The target is a PqqD family protein from Bacillota: MRLKDNLVLRKVAGQFVIVPVGKRVQEIPNTVYISSSAAFLWDYMKENEFTEEILTDKIMEHYTGVTRETVQEDIRQFLDVLRKNRILEKEPGESEPEGGTVRVVIRK

The starting binder is a nanobody, numbered sequentially along its chain: EVKLVESGGGLVQPGGSLRLSCAASGSISRFYEMGWYRQTPGKQRDLVADITGLFSINYGDSVKGRFTISRDNTKNTVYLQMNSLKPEDTAVYYCYGYDSGSKDYWGQGTQVTVSS

A model of the two together, with the target as the first chain:
């Protein structure tokens, strides 16, 4: 997996935001907010090709008090959000998704 | 028994700041999603902010750029930093947690009042 080009991470008012620039402005309609832990992963992902396993290893090496199983689950969910918002380069045979942020089921 | 306990609500002037905290107690390993909803009398609860897992964040449109959600990586604790508060932010703020067993948990709520 690889990030698309023309994406920058900005910290604005304490929030980490993935901002499309150049040609991506027309392609990526939504602003995507991420945690500081995700910002740490972004620094690696912007320069490198990666897998779920590589990103899981990066978290396990940098953070304490988390289990590998939990981190793997969270990485899968995070990558699905990035994919749904057109932030990841397409895999062979994939089509672009509709776009928008993935929502976990709302409970009342 | 699992409980979510909010703290940090109160009265504040427009333009001010508050920090809400929510901690889980009881026999639960980790919420998959944690966050904040708010409610005014006679209305449904509206999303303020949530965090799914360690990485993914959503904000309600009216609070983007003003509120920041964060989560303790090691425990079931979530925070909401509220800046540039406006009178329309006046509401009861509920902590929310969702476990992977498809069960929702709600705190008792904490009042936030933004008034001169």
């Amino acid at each position: 997996m690889r990030l698309k080009d023309n994406l920058v991470l900005r910290k604005v008012a304490g929030q980490f935001v993935i901002v499309p620039v150049g040609k991506r402005v027309q392609e990526i309609p939504n602003t995507v907010y991420i945690s500081s832990s995700a910002a740490f992963l972004w620094d690696y992902m912007k320069e490198n090709e990666f897998t779920e396993e590589i990103l899981t290893d990066k978290i396990m090496e940098h953070y304490t008090g988390v289990t590998r199983e939990t981190v793997q689950e969270d990485i899968r969910q995070f990558l699905d959000v990035l994919r749904k918002n057109r932030i990841l380069e397409k895999e062979p045979g994939e089509s672009e998704p509709e776009g928008g942020t993935v929502r976990v089921v709302i409970r009342k | 028994e699992v409980k979510l306990v909010e703290s940090g609500g109160g009265l504040v002037q427009p333009g001010g700041s508050l920090r809400l905290s929510c901690a889980a107690s009881g026999s639960i390993s980790r919420f998959y999603e944690m966050g904040w909803y708010r409610q005014t009398p006679g209305k449904q609860r509206d999303l303020v902010a949530d965090i799914t897992g360690l990485f993914s964040i959503n904000y309600g449109d009216s609070v983007k750029g003003r509120f920041t959600i964060s989560r303790d990586n090691t425990k079931n604790t979530v925070y909401l930093q509220m800046n540039s508060l406006k009178p329309e932010d006046t509401a009861v703020y509920y902590c929310y947690g969702y476990d992977s067993g498809s069960k929702d948990y709600w705190g008792q709520g904490t009042q936030v009042t933004v008034s001169s």

All structures and binding outcomes here are computed predictions, not laboratory measurements.

The first round makes Asn58Gly + Tyr59Phe + Asp104Thr in the binder. In CDR2, Asn58 grazes target Arg103 and Tyr59 rests on target Gln15 and Tyr33, while Asp104 in CDR3 skims target Arg107 and Lys108. The variant is predicted to engage the target far less strongly than the starting design, which remains the reference. The model cannot place it reliably, so contacts offer no explanation.

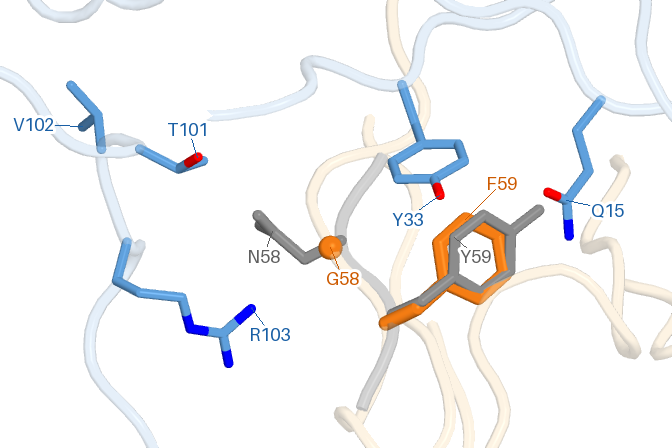
Tyr59Phe and Asn58Gly, laid onto the earlier pose near target Gln15, Tyr33 and Arg103, with old side chains gray, new ones orange and target residues blue. Each close-up shows one of several predicted models, with close polar atoms joined by dashes; the text goes by what most predictions agree on, which may be fewer bonds.

Next comes Ser56Phe + Asp104Glu. Binder Ser56, in CDR2, hydrogen-bonds to target Gln77, and Asp104 lies at the interface's edge. The pair is predicted to hinder binding severely and is dropped. Phe56 reaches target Val32, Phe78, Val81 and Val104, and Glu104 only brushes target Arg107. The ring may be too bulky, but either change could be responsible.

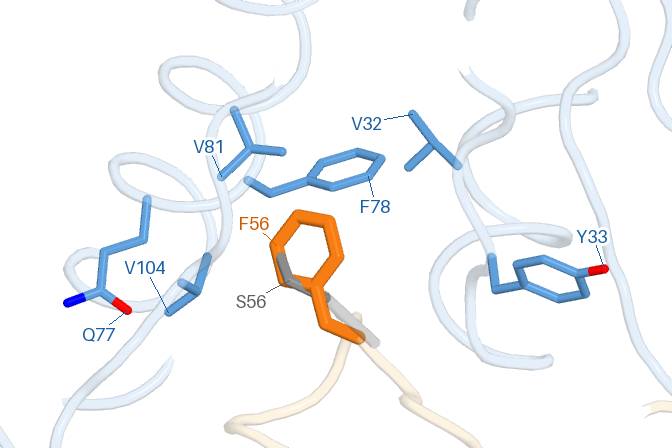
Ser56Phe beside target Val32, Gln77, Phe78 and Val81.

Round three tries Glu33Ile + Tyr98His + Ser100Arg. Binder Glu33 in CDR1 forms a salt bridge with target Arg107, Tyr98 in CDR3 leans on that arginine, and Ser100 has no lasting partner. The changes stabilize the modelled complex, and this variant becomes the reference. Ile33 and His98 make no persistent contact here, but Arg100 pairs with target Glu73. A positive charge beside an acidic helix plausibly helps, though its contribution is not isolated.

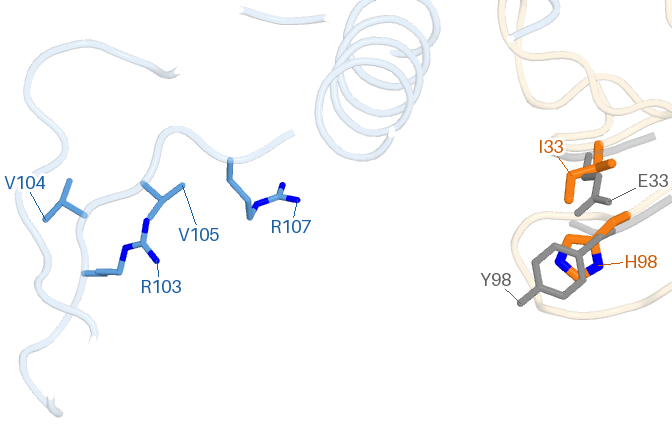
Glu33Ile and Tyr98His near target Val104 and Arg107.

Leu54Phe + Phe55Leu swaps two CDR2 neighbors. Binder Leu54 makes backbone hydrogen bonds to target Ser35 and Asp74. Phe55 also bonds to Ser35, and nestles among target Ser37, Ala38, Leu41, Ile59, Asp74, Ile75 and Phe78. Predicted binding worsens sharply, and the reference stands. Phe54 loses the Asp74 bond and takes over the Ile59 contact that Leu55 no longer makes, suggesting that a ring next door cannot replace one in the pocket.

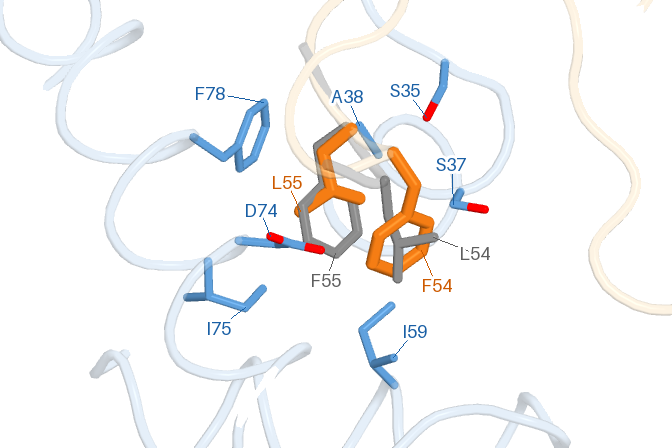
Phe55Leu and Leu54Phe among target Ser35, Ile59, Asp74 and Phe78.

Round five combines Ser56Phe + Arg100Ser + Asp104Glu. Binder Ser56 bonds to target Gln77, Arg100 pairs with target Glu73, and Asp104 is free. This variant is expected to hold the target much less strongly than the reference and is discarded. Phe56 meets target Val32, Ile34, Phe78 and Val81, and Glu104 bridges to target Lys108, but Ser100 loses its partner. The new contacts evidently do not offset the costs.

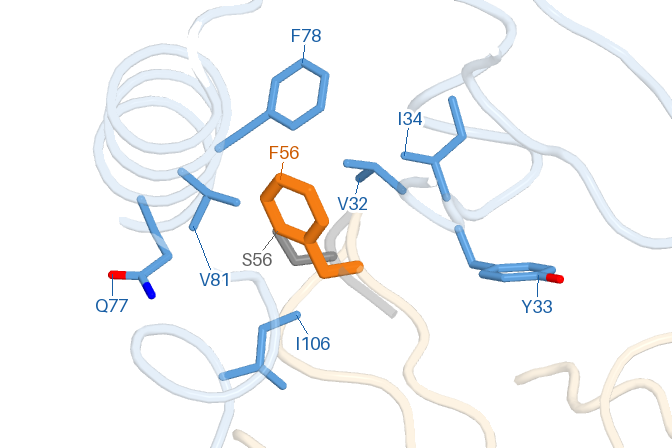
Ser56Phe near target Val32, Ile34, Phe78 and Val81.

Phe55Leu is then tested alone, replacing the binder's ring in the pocket around target Leu41, Ile75 and Phe78. The model finds that it greatly hinders binding, so Phe55 stays. No dependable pose emerges, as might be expected if the ring anchors the loop.

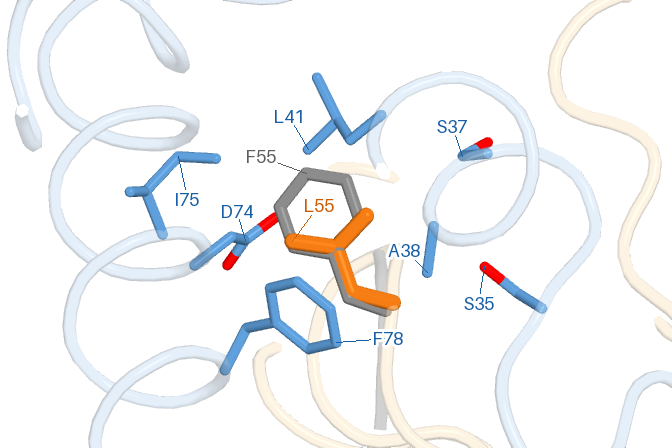
Phe55Leu with target Ala38, Leu41, Ile75 and Phe78.

Round seven makes Ser56Ile, replacing the binder hydroxyl that bonds to target Gln77. This stabilizes the predicted complex and is carried forward. Ile56 settles against target Phe78 and Val81, while binder Arg30 loses its salt bridge to target Asp74. Covering this nonpolar patch with a compact, branched side chain appears to be worth more than the polar contacts surrendered.

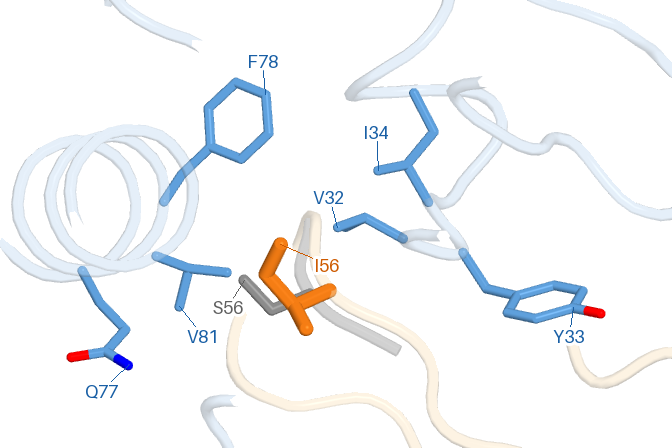
Ser56Ile beside target Gln77, Phe78 and Val81.

In Ser29Asp + Leu54Ile, binder Ser29 in CDR1 starts out just grazing target Gly65 and Thr70, while Leu54 touches target Val66 and keeps its two backbone bonds. Computed binding improves, giving a new reference. Asp29 lies against target Val66 and hydrogen-bonds to target Thr67, including its backbone, and Thr70. Ile54 retains the backbone bonds, and binder Asn73 gains one to target Gly65. A carboxylate suits these donors at the start of a helix, although the two changes share the credit.

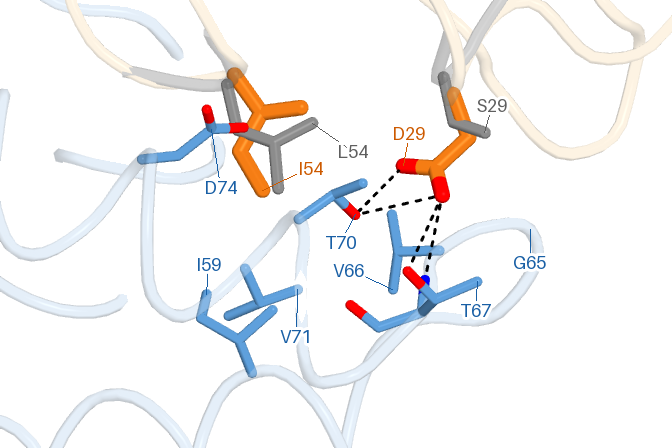
Leu54Ile and Ser29Asp near target Val66, Thr67, Thr70 and Asp74.

Round nine applies Asp29Ser + Asp50Trp + Thr52Phe. Binder Asp29 holds target Thr67 and Thr70, while in CDR2 Asp50 has no regular partner and Thr52 touches target Gln77 and Val104. The variant is predicted to bind far less strongly than the reference and is set aside. Both rings reach Val104, but position 52 loses Gln77 and Ser29 loses the threonine bonds. Lost bonds and added bulk may both contribute.

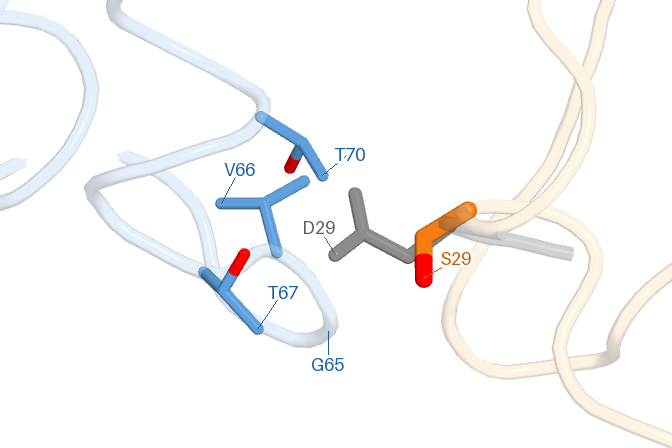
Asp29Ser beside target Val66, Thr67 and Thr70.

Phe55Leu returns on the present reference, where the binder's ring still fills its pocket. It again hinders predicted binding heavily and is not kept. Leu55 stays bonded to target Ser35 but falls short of target Leu41 and Ile59. Hydrophobicity alone seems insufficient without the size to fill the site.

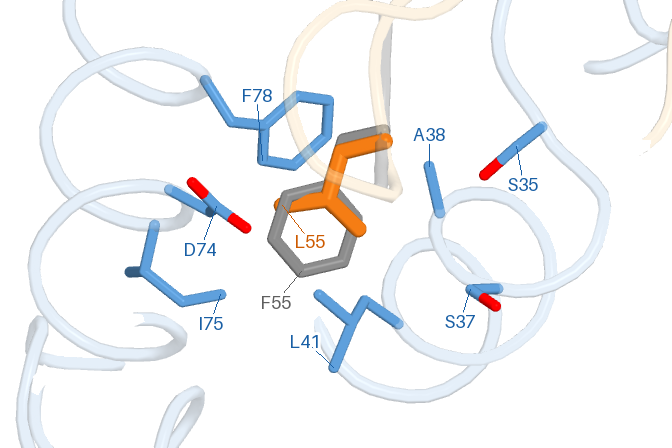
Phe55Leu among target Ser35, Leu41, Ile75 and Phe78.

Round eleven pairs Asp29Asn + Tyr59Ile, altering the binder's contacts with the target threonines and with target Gln15 and Tyr33. The modelled complex is destabilized, and the reference is retained. Ile59 keeps both neighbors, but the binder framework loses two backbone bonds to Gln15. Asn29 finds no stable partner despite resembling aspartate in shape, which hints that charge matters.

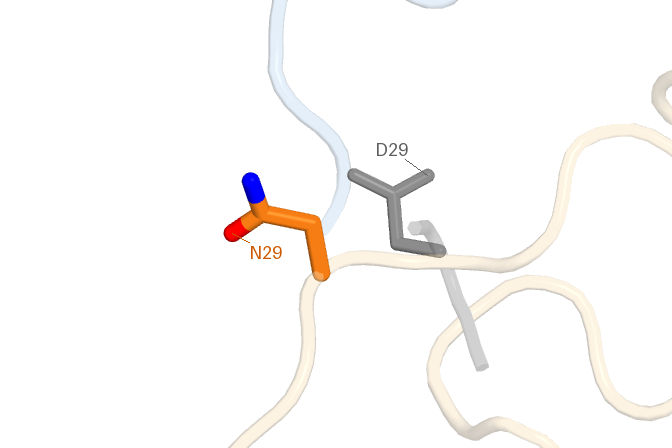
Asp29Asn, with the old binder laid onto the new pose and no target residue close enough to draw.

Asp29His changes only the binder residue bonded to target Thr67 and Thr70. Binding worsens in the prediction, so Asp29 remains. His29 shifts toward target Gly65 and Val66, bonding to the Gly65 backbone. That apparently cannot replace the carboxylate's hold on both threonines.

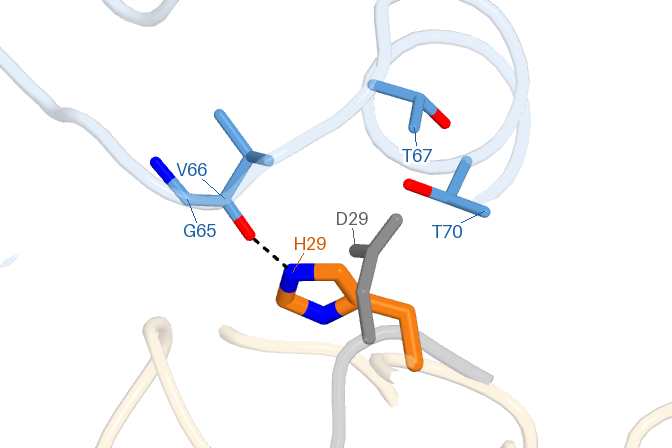
Asp29His near target Gly65, Val66, Thr67 and Thr70.

Round thirteen introduces Asp50Thr + His98Tyr + Arg100Gly. In the current reference, binder Asp50 is free, His98 rests on target Arg107, and Arg100 touches target Thr70 and bridges to target Glu73 and Asp74. Predicted engagement is much weaker than the reference's, and the variant is dropped. Thr50 stays free and Tyr98 keeps Arg107, but Gly100 contacts nothing steadily and binder Asp29 lets go of target Thr67. The lost salt bridges are the likeliest cause.

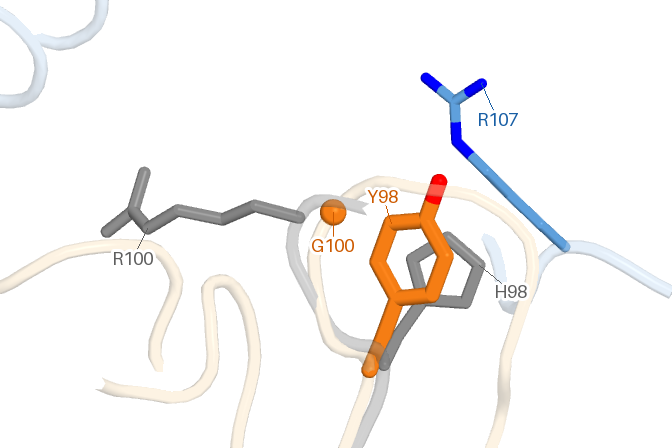
Arg100Gly and His98Tyr with target Arg107, the old binder laid onto the new pose.

Asp50Trp + Asp104Glu alters two peripheral binder residues, of which only Asp104 even grazes the target, at Lys108. The pair is computed to hinder binding greatly and is not adopted. Both new side chains merely brush target Ile106, and Glu104 also Arg107, while binder Asp29 loses some contacts. These small shifts do not explain so large a loss.

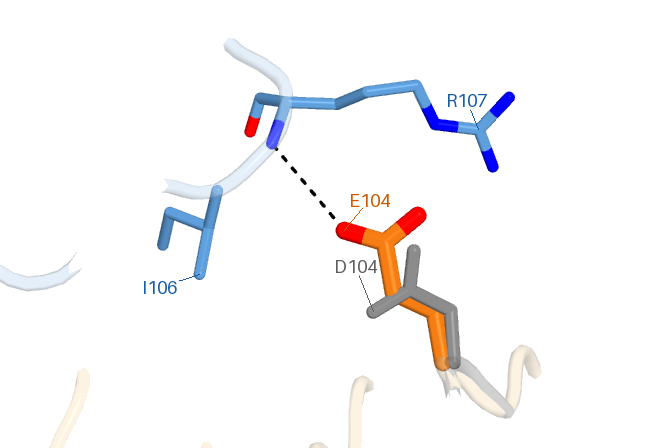
Asp104Glu near target Ile106 and Arg107, the old binder laid onto the new pose.

Round fifteen tests Asp29Thr + Thr52Asn + Tyr96Phe. Binder Asp29 bonds to the target threonines, Thr52 touches target Gln77 and Val104, and Tyr96 in CDR3 makes no sustained contact. The changes destabilize the predicted complex and are left behind. Thr29 keeps only target Val66, Asn52 keeps only Val104, and Phe96 remains unengaged. Once more, the loss may reflect the missing threonine bonds.

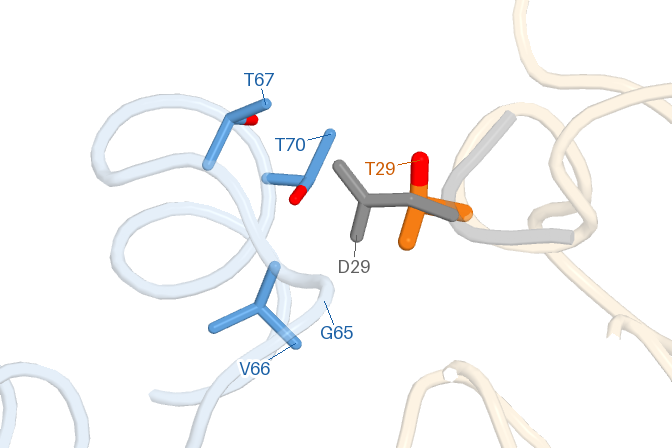
Asp29Thr beside target Val66, Thr67 and Thr70.

With Ile54Val + Arg100His + Ser102Asp, the binder residues at stake are Ile54, bonded to target Ser35 and Asp74, Arg100, paired with target Glu73 and Asp74, and Ser102, skimming target Arg107. Modelled binding worsens markedly, leaving the reference in place. Val54 loses Asp74, His100 manages only a hydrogen bond to Glu73, and Asp102 has no partner. A shorter, mostly neutral histidine probably cannot serve both acids as arginine does.

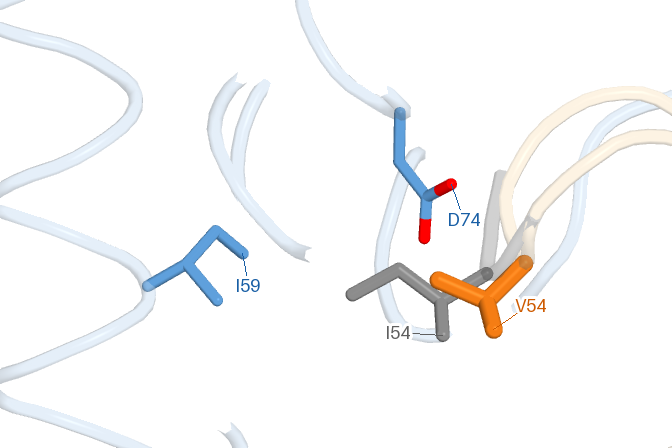
Ile54Val near target Ile59 and Asp74.

Round seventeen makes Tyr59Asp, replacing the binder ring that lies on target Gln15 and Tyr33. The variant is expected to engage far less strongly than the reference, so Tyr59 stays. Asp59 hydrogen-bonds to Gln15 but abandons Tyr33, and binder Gly65 loses its bond to Gln15. This target strand seems to need broad packing more than another polar contact.

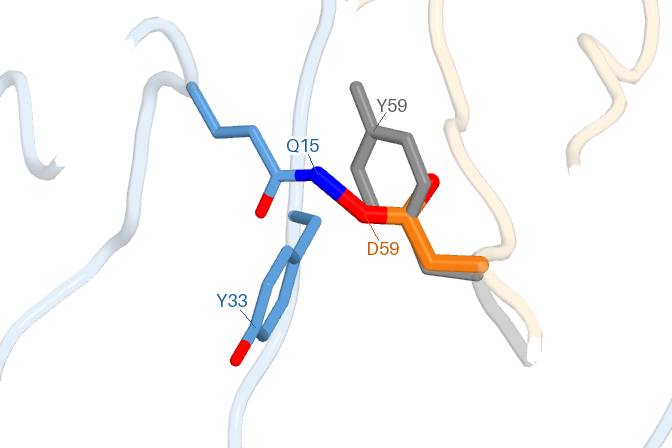
Tyr59Asp beside target Gln15 and Tyr33.

Phe55Val replaces the binder ring lodged among target Leu41, Ile59, Ile75 and Phe78. It is predicted to hinder binding severely and is discarded. No reliable pose is found, consistent with valine, smaller even than leucine, leaving the pocket underfilled.

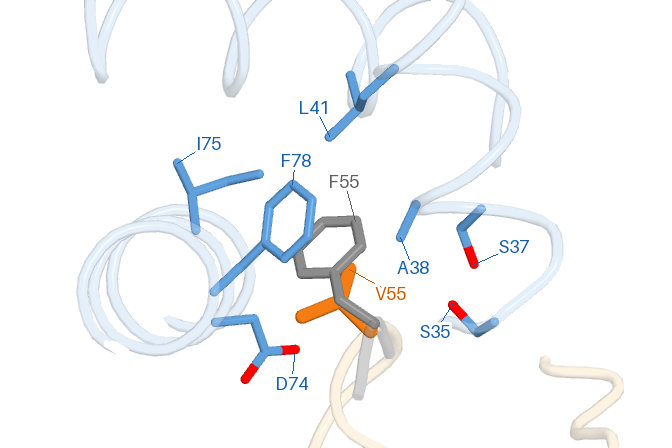
Phe55Val with target Ala38, Leu41, Ile75 and Phe78.

The best design is the reference from round eight, carrying Ser29Asp + Glu33Ile + Leu54Ile + Ser56Ile + Tyr98His + Ser100Arg. Its interface is modelled with confidence, and it is predicted to bind far better than the start: EVKLVESGGGLVQPGGSLRLSCAASGSIDRFYIMGWYRQTPGKQRDLVADITGIFIINYGDSVKGRFTISRDNTKNTVYLQMNSLKPEDTAVYYCYGHDRGSKDYWGQGTQVTVSS

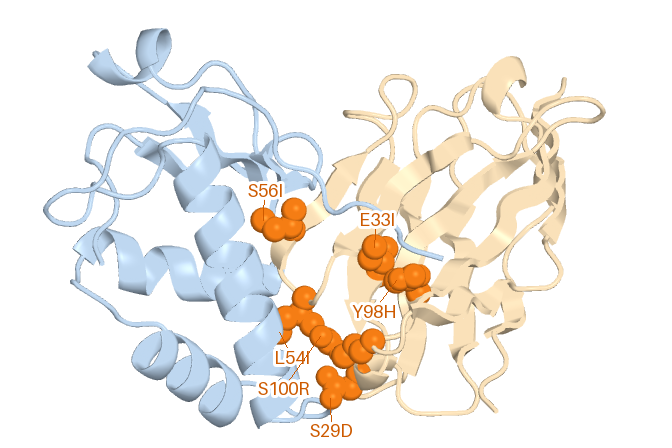
The final complex, with the target pale blue, the binder pale orange and side chains that differ from the start as orange spheres.

Against this target, the predictions favor a binder anchored by CDR2. Phe55 fills the pocket around target Leu41, Ile59, Ile75 and Phe78, Ile56 covers target Phe78 and Val81, and Tyr59 lies on target Gln15 and Tyr33. Backbone bonds from binder positions 54, 55 and 57 to target Tyr33, Ser35 and Asp74 secure the loop. Around this core, the model favors aspartate at binder position 29 for target Thr67 and Thr70, and arginine at 100 for target Glu73 and Asp74.

Single changes argue against shrinking binder Phe55, putting aspartate at 59 or putting histidine at 29. Other replacements of Asp29, removal of Arg100, new aromatic rings at 50, 52, 54 or 56, and glutamate at 104 also accompany weaker predicted binding, but only in combinations, so those warnings are less certain.